Engineer: A glutamine stands out in this site, a polar residue amid the largely hydrophobic side chains of a strand. It belongs to our target, a DUF424 domain-containing protein from unclassified Candidatus Bathyarchaeota.

The target sequence is: MSEVYLRTSKHGRDTLVAVCDAELLGQTLKGGRVPFKVSEEFYKGIPGNIEEAIEAMHHATICNLVGKRIVEAAIDKKLVHSKAVIYFGDTPHAQIVKL

The starting binder, a nanobody, is: EVQLVESGGGLVQPGRSLTLSCAASGFNFSESLLGWYRQAPGKQRELVAAIFNRVANYADSVKGRFTISRDNAKNSIYLQMNSLRPEDTALYYCAKLPSGTADPGEDEFYLYWGQGTQVTVSS

Predicted structure:
């Protein structure tokens, strides 16, 4: 049903948008240097689609993305450079700052 | 616990250079979003440079003059500040920006920064 979970929060003057592919929520991803928990406390905002997540990212100063769906879409929209992506097995993760 | 310790600040003349250093511990350094904030007198703290993996981003006011770098083996980040101007005078903070790391609890939701190191650019 939903493609992603989208969470927006404020950190001083910064707006953080955290997005995970919906099926990843609550999972622990392996294959990186340490295990990566797709934490509900960090990622569980509202359910949504890719278009909604991309729109939120345009208004954010910090973006934190996990999952093939959202990361590939963000690269396609030129919001994420491929060099910013790290992998946990086949699952991509990217964190970016838009200053 | 997350620790960030800045060093390298000082008093310098306009046009000169400084390198700030930050030693970090207590979190997954190599997979974290890290940066430098600064706070000038009477102003809000602002992010001036950030780095994730191999990608750096800069505020327009410092682009071309400042370079952020990281050394994962030393758990350290650096800020090379060239062509310093009086308006660069500020308390500079090394920071760990919020991330969804594997470590339980606090560092997933919070911006952490150290005590700061003072940079003063004056004739």
């Amino acid at each position: 049903m939903s493609e992603v979970y989208l969470r927006t929060s404020k950190h001083g003057r910064d707006t953080l948008v955290a997005v995970c592919d919906a099926e990843l929520l609550g999972q622990t991803l392996k294959g990186g240097r340490v295990p990566f928990k797709v934490s509900e406390e960090f990622y569980k905002g509202i359910p949504g689609n890719i278009e909604e997540a991309i729109e939120a990212m345009h208004h954010a100063t910090i973006c934190n993305l996990v999952g093939k769906r959202i990361v590939e879409a963000a690269i396609d929209k030129k919001l994420v450079h491929s060099k910013a992506v790290i992998y946990f097995g086949d699952t991509p993760h990217a964190q970016i700052v838009k200053l | 616990e997350v620790q960030l310790v800045e060093s390298g600040g000082g008093l310098v003349q306009p046009g000169r250079s400084l390198t700030l250093s930050c030693a970090a511990s207590g979190f997954n350094f190599s997979e974290s979003l890290l940066g430098w904030y600064r706070q000038a007198p009477g102003k809000q703290r602002e992010l001036v440079a950030a780095i994730f993996n191999r990608v750096a981003n800069y505020a327009d006011s410092v682009k071309g003059r400042f370079t952020i770098s990281r050394d994962n083996a030393k758990n350290s980040i650096y800020l090379q500040m060239n062509s310093l101007r009086p308006e660069d005078t500020a308390l500079y903070y090394c920071a760990k920006l919020p991330s969804g790391t594997a470590d339980p609890g606090e560092d997933e939701f919070y911006l952490y920064w150290g005590q700061g190191t003072q940079v003063t650019v004056s004739s």

Analyst: That is target Gln95, numbering each chain sequentially rather than by an antibody scheme. Every structure and binding outcome here comes from computation, not experiment. Each mutant is compared with the template, the best binder so far.

Engineer: Is binding better after mutating glutamate 31 to leucine, or not?

Analyst: Better, yes, as predicted. In CDR1, the glutamate hydrogen-bonds to the target's Arg33 backbone and lies against Ile86 and Phe88. Leucine rests on target Val34 instead and keeps a backbone hydrogen bond to Gln95. These greasy surroundings probably suit a hydrocarbon better than a charge. This mutant becomes the template.

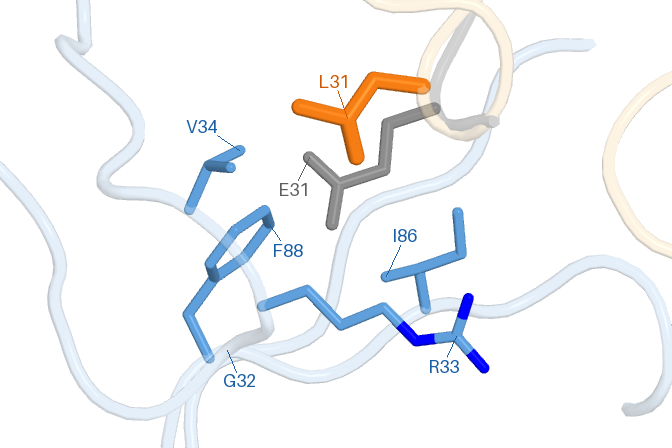
Glutamate 31 to leucine, with the old side chain gray, the new one orange, and target residues including Arg33, Val34, Ile86 and Phe88 blue. Only one of the repeated predictions is pictured each time, with dashes for its possible hydrogen bonds; the description keeps to bonds found in a majority of the models.

Engineer: Sort glutamate 108 to arginine: stronger binder, weaker binder, or no change.

Analyst: No real change is predicted. This CDR3 glutamate sits near the like charge of target Glu41. Arginine forms a salt bridge there and still touches Phe42, but gives up a hydrogen bond to Ser39. The effects may cancel, and the template stays.

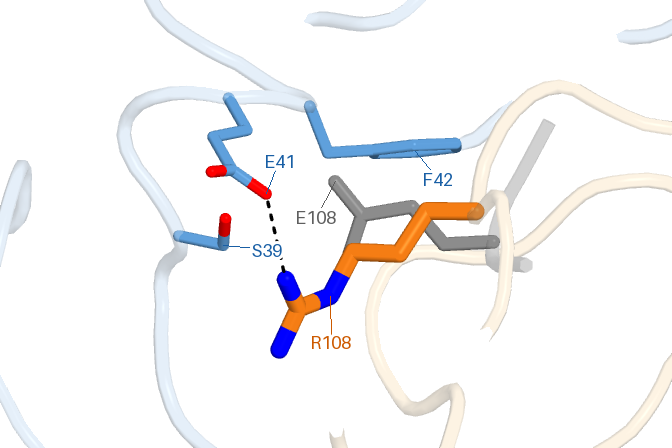
Glutamate 108 to arginine, beside target Ser39, Glu41 and Phe42.

Engineer: How does phenylalanine 52 to leucine alter the interaction?

Analyst: The predicted interaction is greatly diminished. The CDR2 ring nestles against target Ala84, Ile86, Ala94 and Gln95. The leucine mutant cannot be placed reliably on the target, so its contacts are unknown, but hydrophobicity alone seems insufficient.

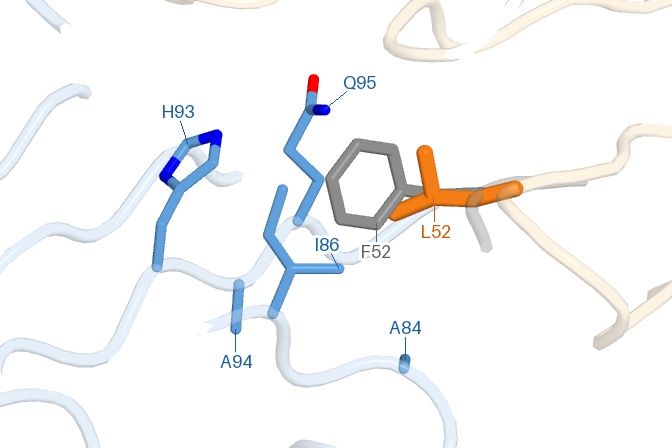
Phenylalanine 52 to leucine, with target Ala84, Ile86, Ala94 and Gln95.

Engineer: Is binding better after phenylalanine 52 to valine?

Analyst: No, it is predicted to be worse. Of the ring's target partners, valine keeps only Gln95, probably being too short to span the patch. Elsewhere, binder Leu33 loses target Gln95 and binder Gln44 loses target Arg13, although binder Phe109 picks up target Leu16.

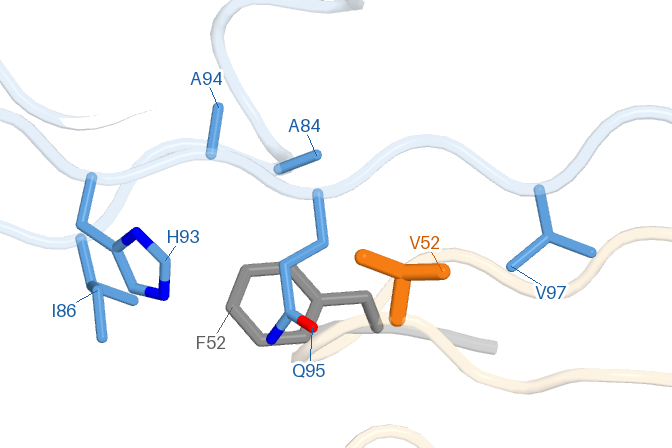
Phenylalanine 52 to valine, near target Ala84, Ile86, Gln95 and Val97.

Engineer: Where does serine 99 to alanine fall: stronger, weaker, or no change?

Analyst: Essentially no change in computed binding. Both versions of this CDR3 residue only graze target Phe42, Asn64 and Gln95, suggesting that the hydroxyl contributes little. The template keeps serine.

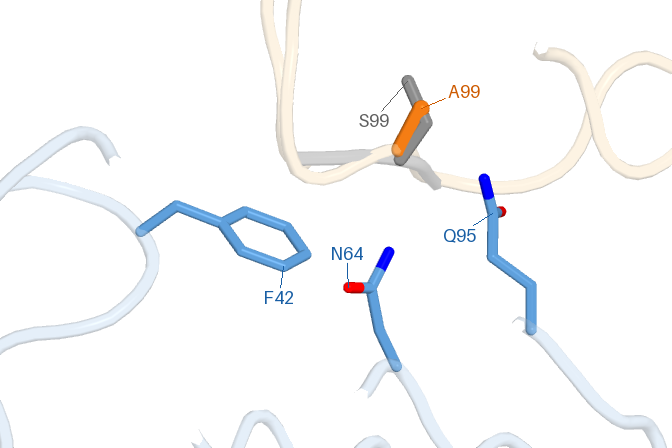
Serine 99 to alanine, beside target Phe42, Asn64 and Gln95.

Engineer: What does serine 99 to phenylalanine do to the interaction?

Analyst: The modelled interaction is diminished. The ring settles against target Gln95, which serine only brushes. That added contact doesn't explain the decline, though the loop may have trouble accommodating the bulk.

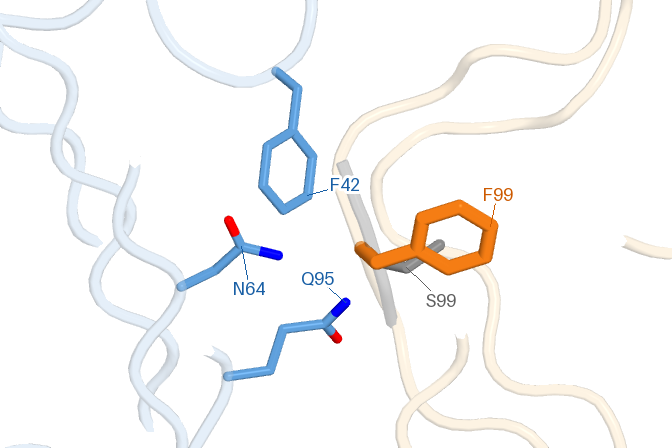
Serine 99 to phenylalanine, with target Phe42, Asn64 and Gln95.

Engineer: Take serine 30 to aspartate together with valine 55 to alanine. Is binding better, or not?

Analyst: Far better, the predictions say. In CDR1, Ser30 has no stable contact in this template, while aspartate forms a salt bridge with target Arg33. In CDR2, Val55 touches target His81, Lys83 and Ala84. Alanine drops His81, but its backbone and that of binder Arg54 now hydrogen-bond to the target's Lys83 backbone. Some contacts go elsewhere, including binder Tyr37's hydrogen bond to target Asp14.

Charge pairing and a closer backbone approach could both help, but neither mutation is tested alone. Both enter the template.

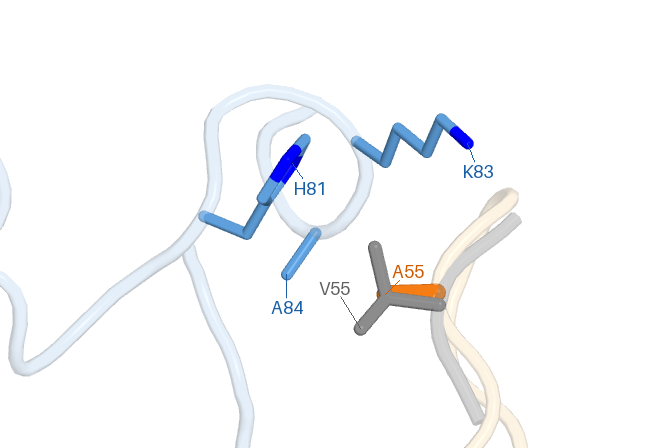
Valine 55 to alanine, beside target His81, Lys83 and Ala84.

Engineer: Sort phenylalanine 52 to glutamine plus glycine 100 to isoleucine: stronger, weaker, or no change.

Analyst: A much weaker binder, by prediction. Gln52 retains only target Gln95, and binder Ala55 loses its backbone bond to target Lys83. In CDR3, isoleucine leans on target Phe36, Phe42 and Tyr43, which glycine hardly reaches. Losing the ring is a plausible cause, though the pair leaves the blame unresolved.

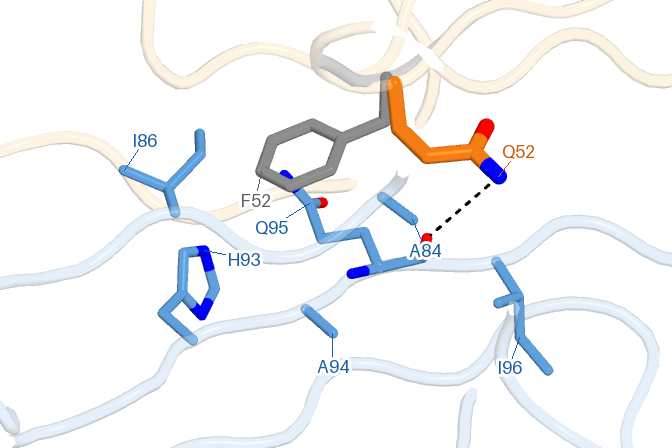
Phenylalanine 52 to glutamine, near target Ala84, Ile86, Ala94 and Gln95.

Engineer: How does phenylalanine 52 to leucine alter the interaction on the present template?

Analyst: It is again greatly diminished in the predictions. Where phenylalanine covers target Ala84, Ile86, Ala94 and Gln95, leucine yields no trustworthy arrangement of the complex. The mutations at binder positions 30 and 55 apparently cannot make up for the ring.

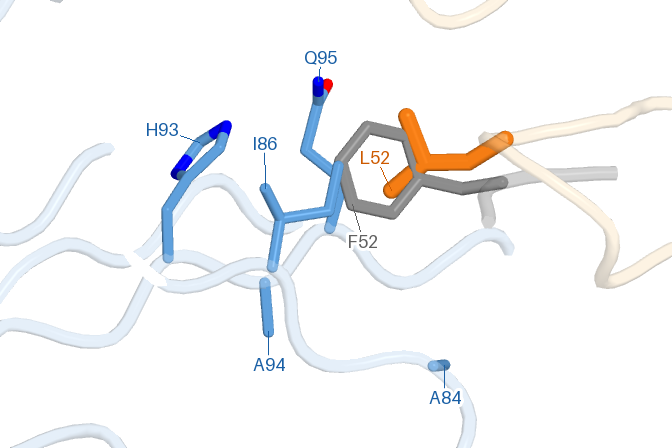
Phenylalanine 52 to leucine, among target Ala84, Ile86, His93, Ala94 and Gln95.

Engineer: Is binding better after serine 99 to leucine?

Analyst: No, computed binding is worse. Like serine, leucine only skims target Phe42, Asn64 and Gln95. Contacts shift elsewhere: binder Tyr37 regains target Asp14, but binder Ala55 loses its backbone bond and binder Glu108 leaves target Phe42. With alanine tolerated and phenylalanine also unfavorable, bulk here may disturb how the binder sits.

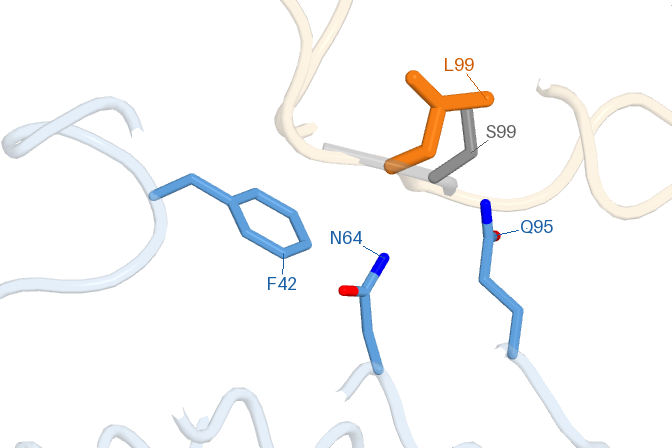
Serine 99 to leucine, near target Phe42, Asn64 and Gln95.

Engineer: Which bin takes phenylalanine 52 to histidine with glycine 100 to aspartate: stronger, weaker, or no change?

Analyst: A far weaker predicted binder. Histidine keeps much of the ring's packing and adds hydrogen bonds to target Ala84 and Gln95, but binder Ala55 loses its backbone bond. Asp100 puts a charge against target Phe36, Phe42 and Tyr43. Stripping water from polar groups may cost more than the new bonds repay, at either position or both.

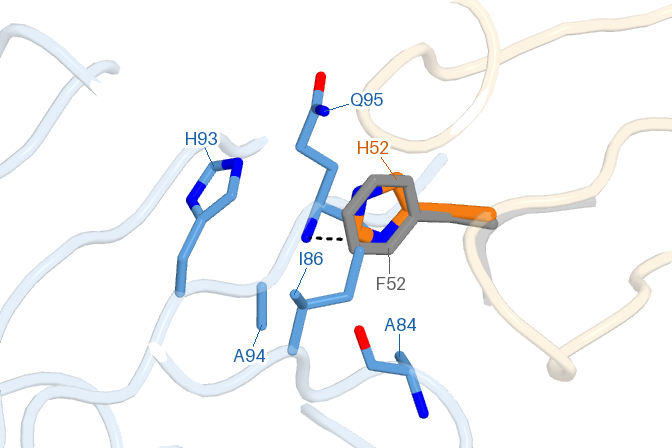
Phenylalanine 52 to histidine, with target Ala84, Ile86, Ala94 and Gln95.

Engineer: State how arginine 54 to lysine alters the interaction.

Analyst: It leaves the predicted interaction about the same. Either CDR2 residue lies along target Lys83 and bonds to it backbone to backbone, so one long, positive side chain seems to serve as well as the other. Arginine stays.

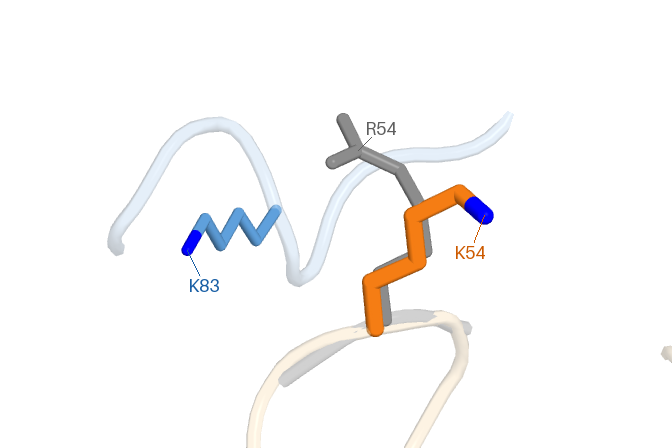
Arginine 54 to lysine, beside target Lys83.

Engineer: Is binding better after asparagine 53 to leucine, or not?

Analyst: Not better; it is expected to be worse. This CDR2 asparagine hydrogen-bonds to the target backbone at Lys83 and Val85 and touches Ala84 and Ile86. Leucine lies against the same stretch without those bonds, and binder Phe52 loses target Ile86. Either the missing bonds or crowding of the neighboring ring could be responsible.

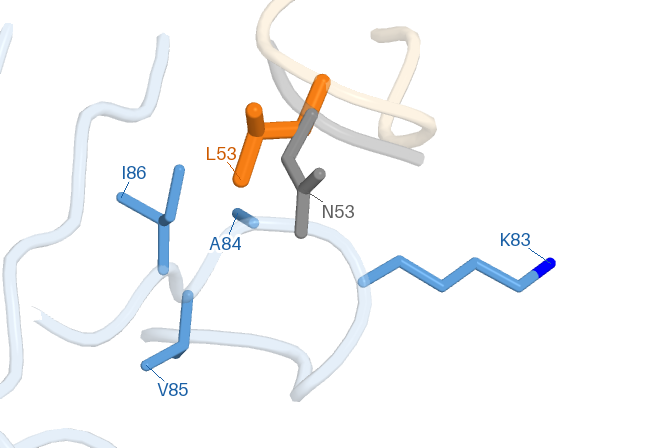
Asparagine 53 to leucine, with target Lys83, Ala84, Val85 and Ile86.

Engineer: Sort asparagine 53 to alanine: stronger, weaker, or no change.

Analyst: A stronger binder, as modelled, and the new template. Alanine gives up the same hydrogen bonds and touches only target Ala84. That suggests leucine's trouble is size, and that asparagine's bonds don't repay the cost of fitting a polar group here.

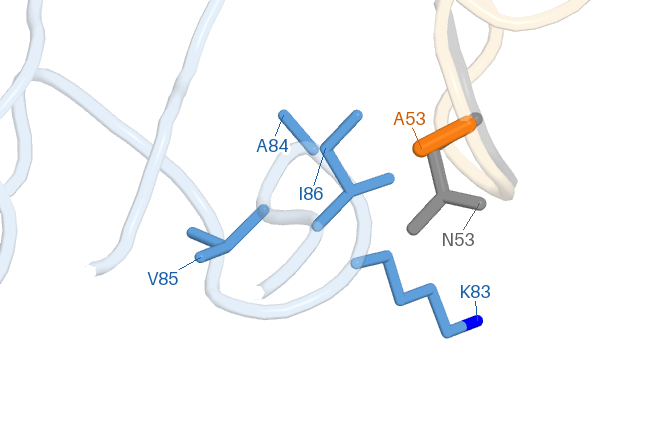
Asparagine 53 to alanine, with target Lys83, Ala84, Val85 and Ile86.

Engineer: How do phenylalanine 52 to tyrosine and alanine 53 to serine together alter the interaction?

Analyst: The computed interaction is sharply diminished. Tyrosine keeps the ring's partners and adds a hydrogen bond to target His93, while serine restores the bonds to the target's Lys83 and Val85 backbone. These contacts don't account for the drop. Burying hydroxyls may be costly, but neither mutation can be singled out.

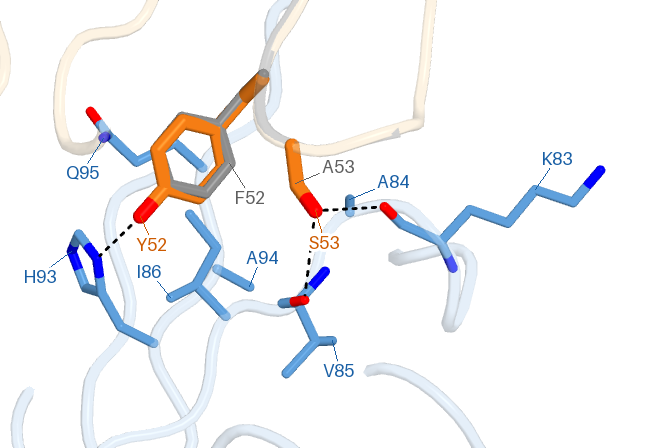
Phenylalanine 52 to tyrosine and alanine 53 to serine, near target Lys83, Val85, Ile86 and His93.

Engineer: Is binding better after arginine 54 to tryptophan?

Analyst: No, it is predicted to be far worse. The backbone bond to target Lys83 survives, but the packing against that residue disappears. A rigid ring may be unable to lie there as flexible arginine and lysine do, although this hardly explains so large a loss.

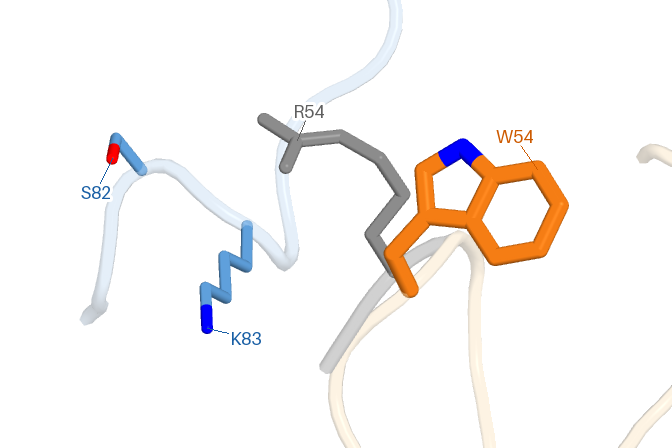
Arginine 54 to tryptophan, beside target Ser82 and Lys83.

Engineer: Where does alanine 50 to tyrosine fall: stronger, weaker, or no change?

Analyst: A much weaker binder is predicted. This CDR2 alanine scarcely meets target Val97. Tyrosine presses on target Ile96, Val97 and Leu99 and hydrogen-bonds to the Val97 backbone, while binder Asn57 loses its own hold on target Val97 and Leu99. The large ring seems to displace a useful neighbor.

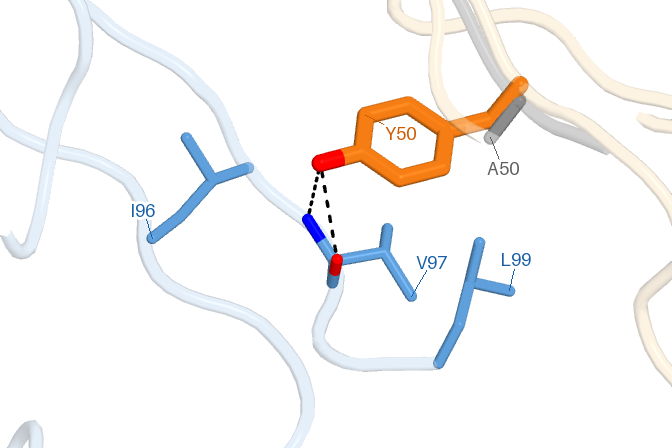
Alanine 50 to tyrosine, with target Ile96, Val97 and Leu99.

Engineer: Which design comes out best overall?

Analyst: The one carrying serine 30 to aspartate, glutamate 31 to leucine, asparagine 53 to alanine and valine 55 to alanine. Its predicted binding is far better than the starting binder's, and its interface is modelled with confidence.

Its sequence is: EVQLVESGGGLVQPGRSLTLSCAASGFNFDLSLLGWYRQAPGKQRELVAAIFARAANYADSVKGRFTISRDNAKNSIYLQMNSLRPEDTALYYCAKLPSGTADPGEDEFYLYWGQGTQVTVSS

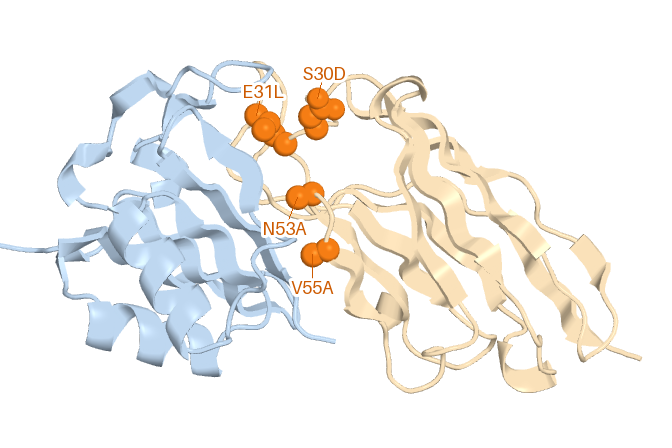
The whole final complex, with the target pale blue, the binder pale orange, and side chains that differ from the start as orange spheres.

Engineer: What does this target want from a binder?

Analyst: The predictions favor phenylalanine at binder position 52, spanning target Ala84, Ile86, Ala94 and Gln95. Every mutant lacking it fares worse. Around it they favor alanine at 53 and a long, flexible arginine or lysine at 54. In CDR1 they prefer hydrophobic Leu31 against target Val34 and Phe88. Binder Asp30 and Ala55 are supported as a pair, one meeting the charge of target Arg33, the other the backbone of target Lys83.

Binder Leu33, Leu47 and Asn57 cover the region around target Val97 and Leu99, and binder Phe109 reaches target Leu16 and Phe42, though no mutant tests these positions.

The predictions argue against bulky side chains at binder positions 50, 53 and 99, and against tryptophan at 54. They also caution against adding polar contacts for their own sake: a salt bridge from 108 brings no clear gain, and 53 does best with a small side chain that makes no hydrogen bonds.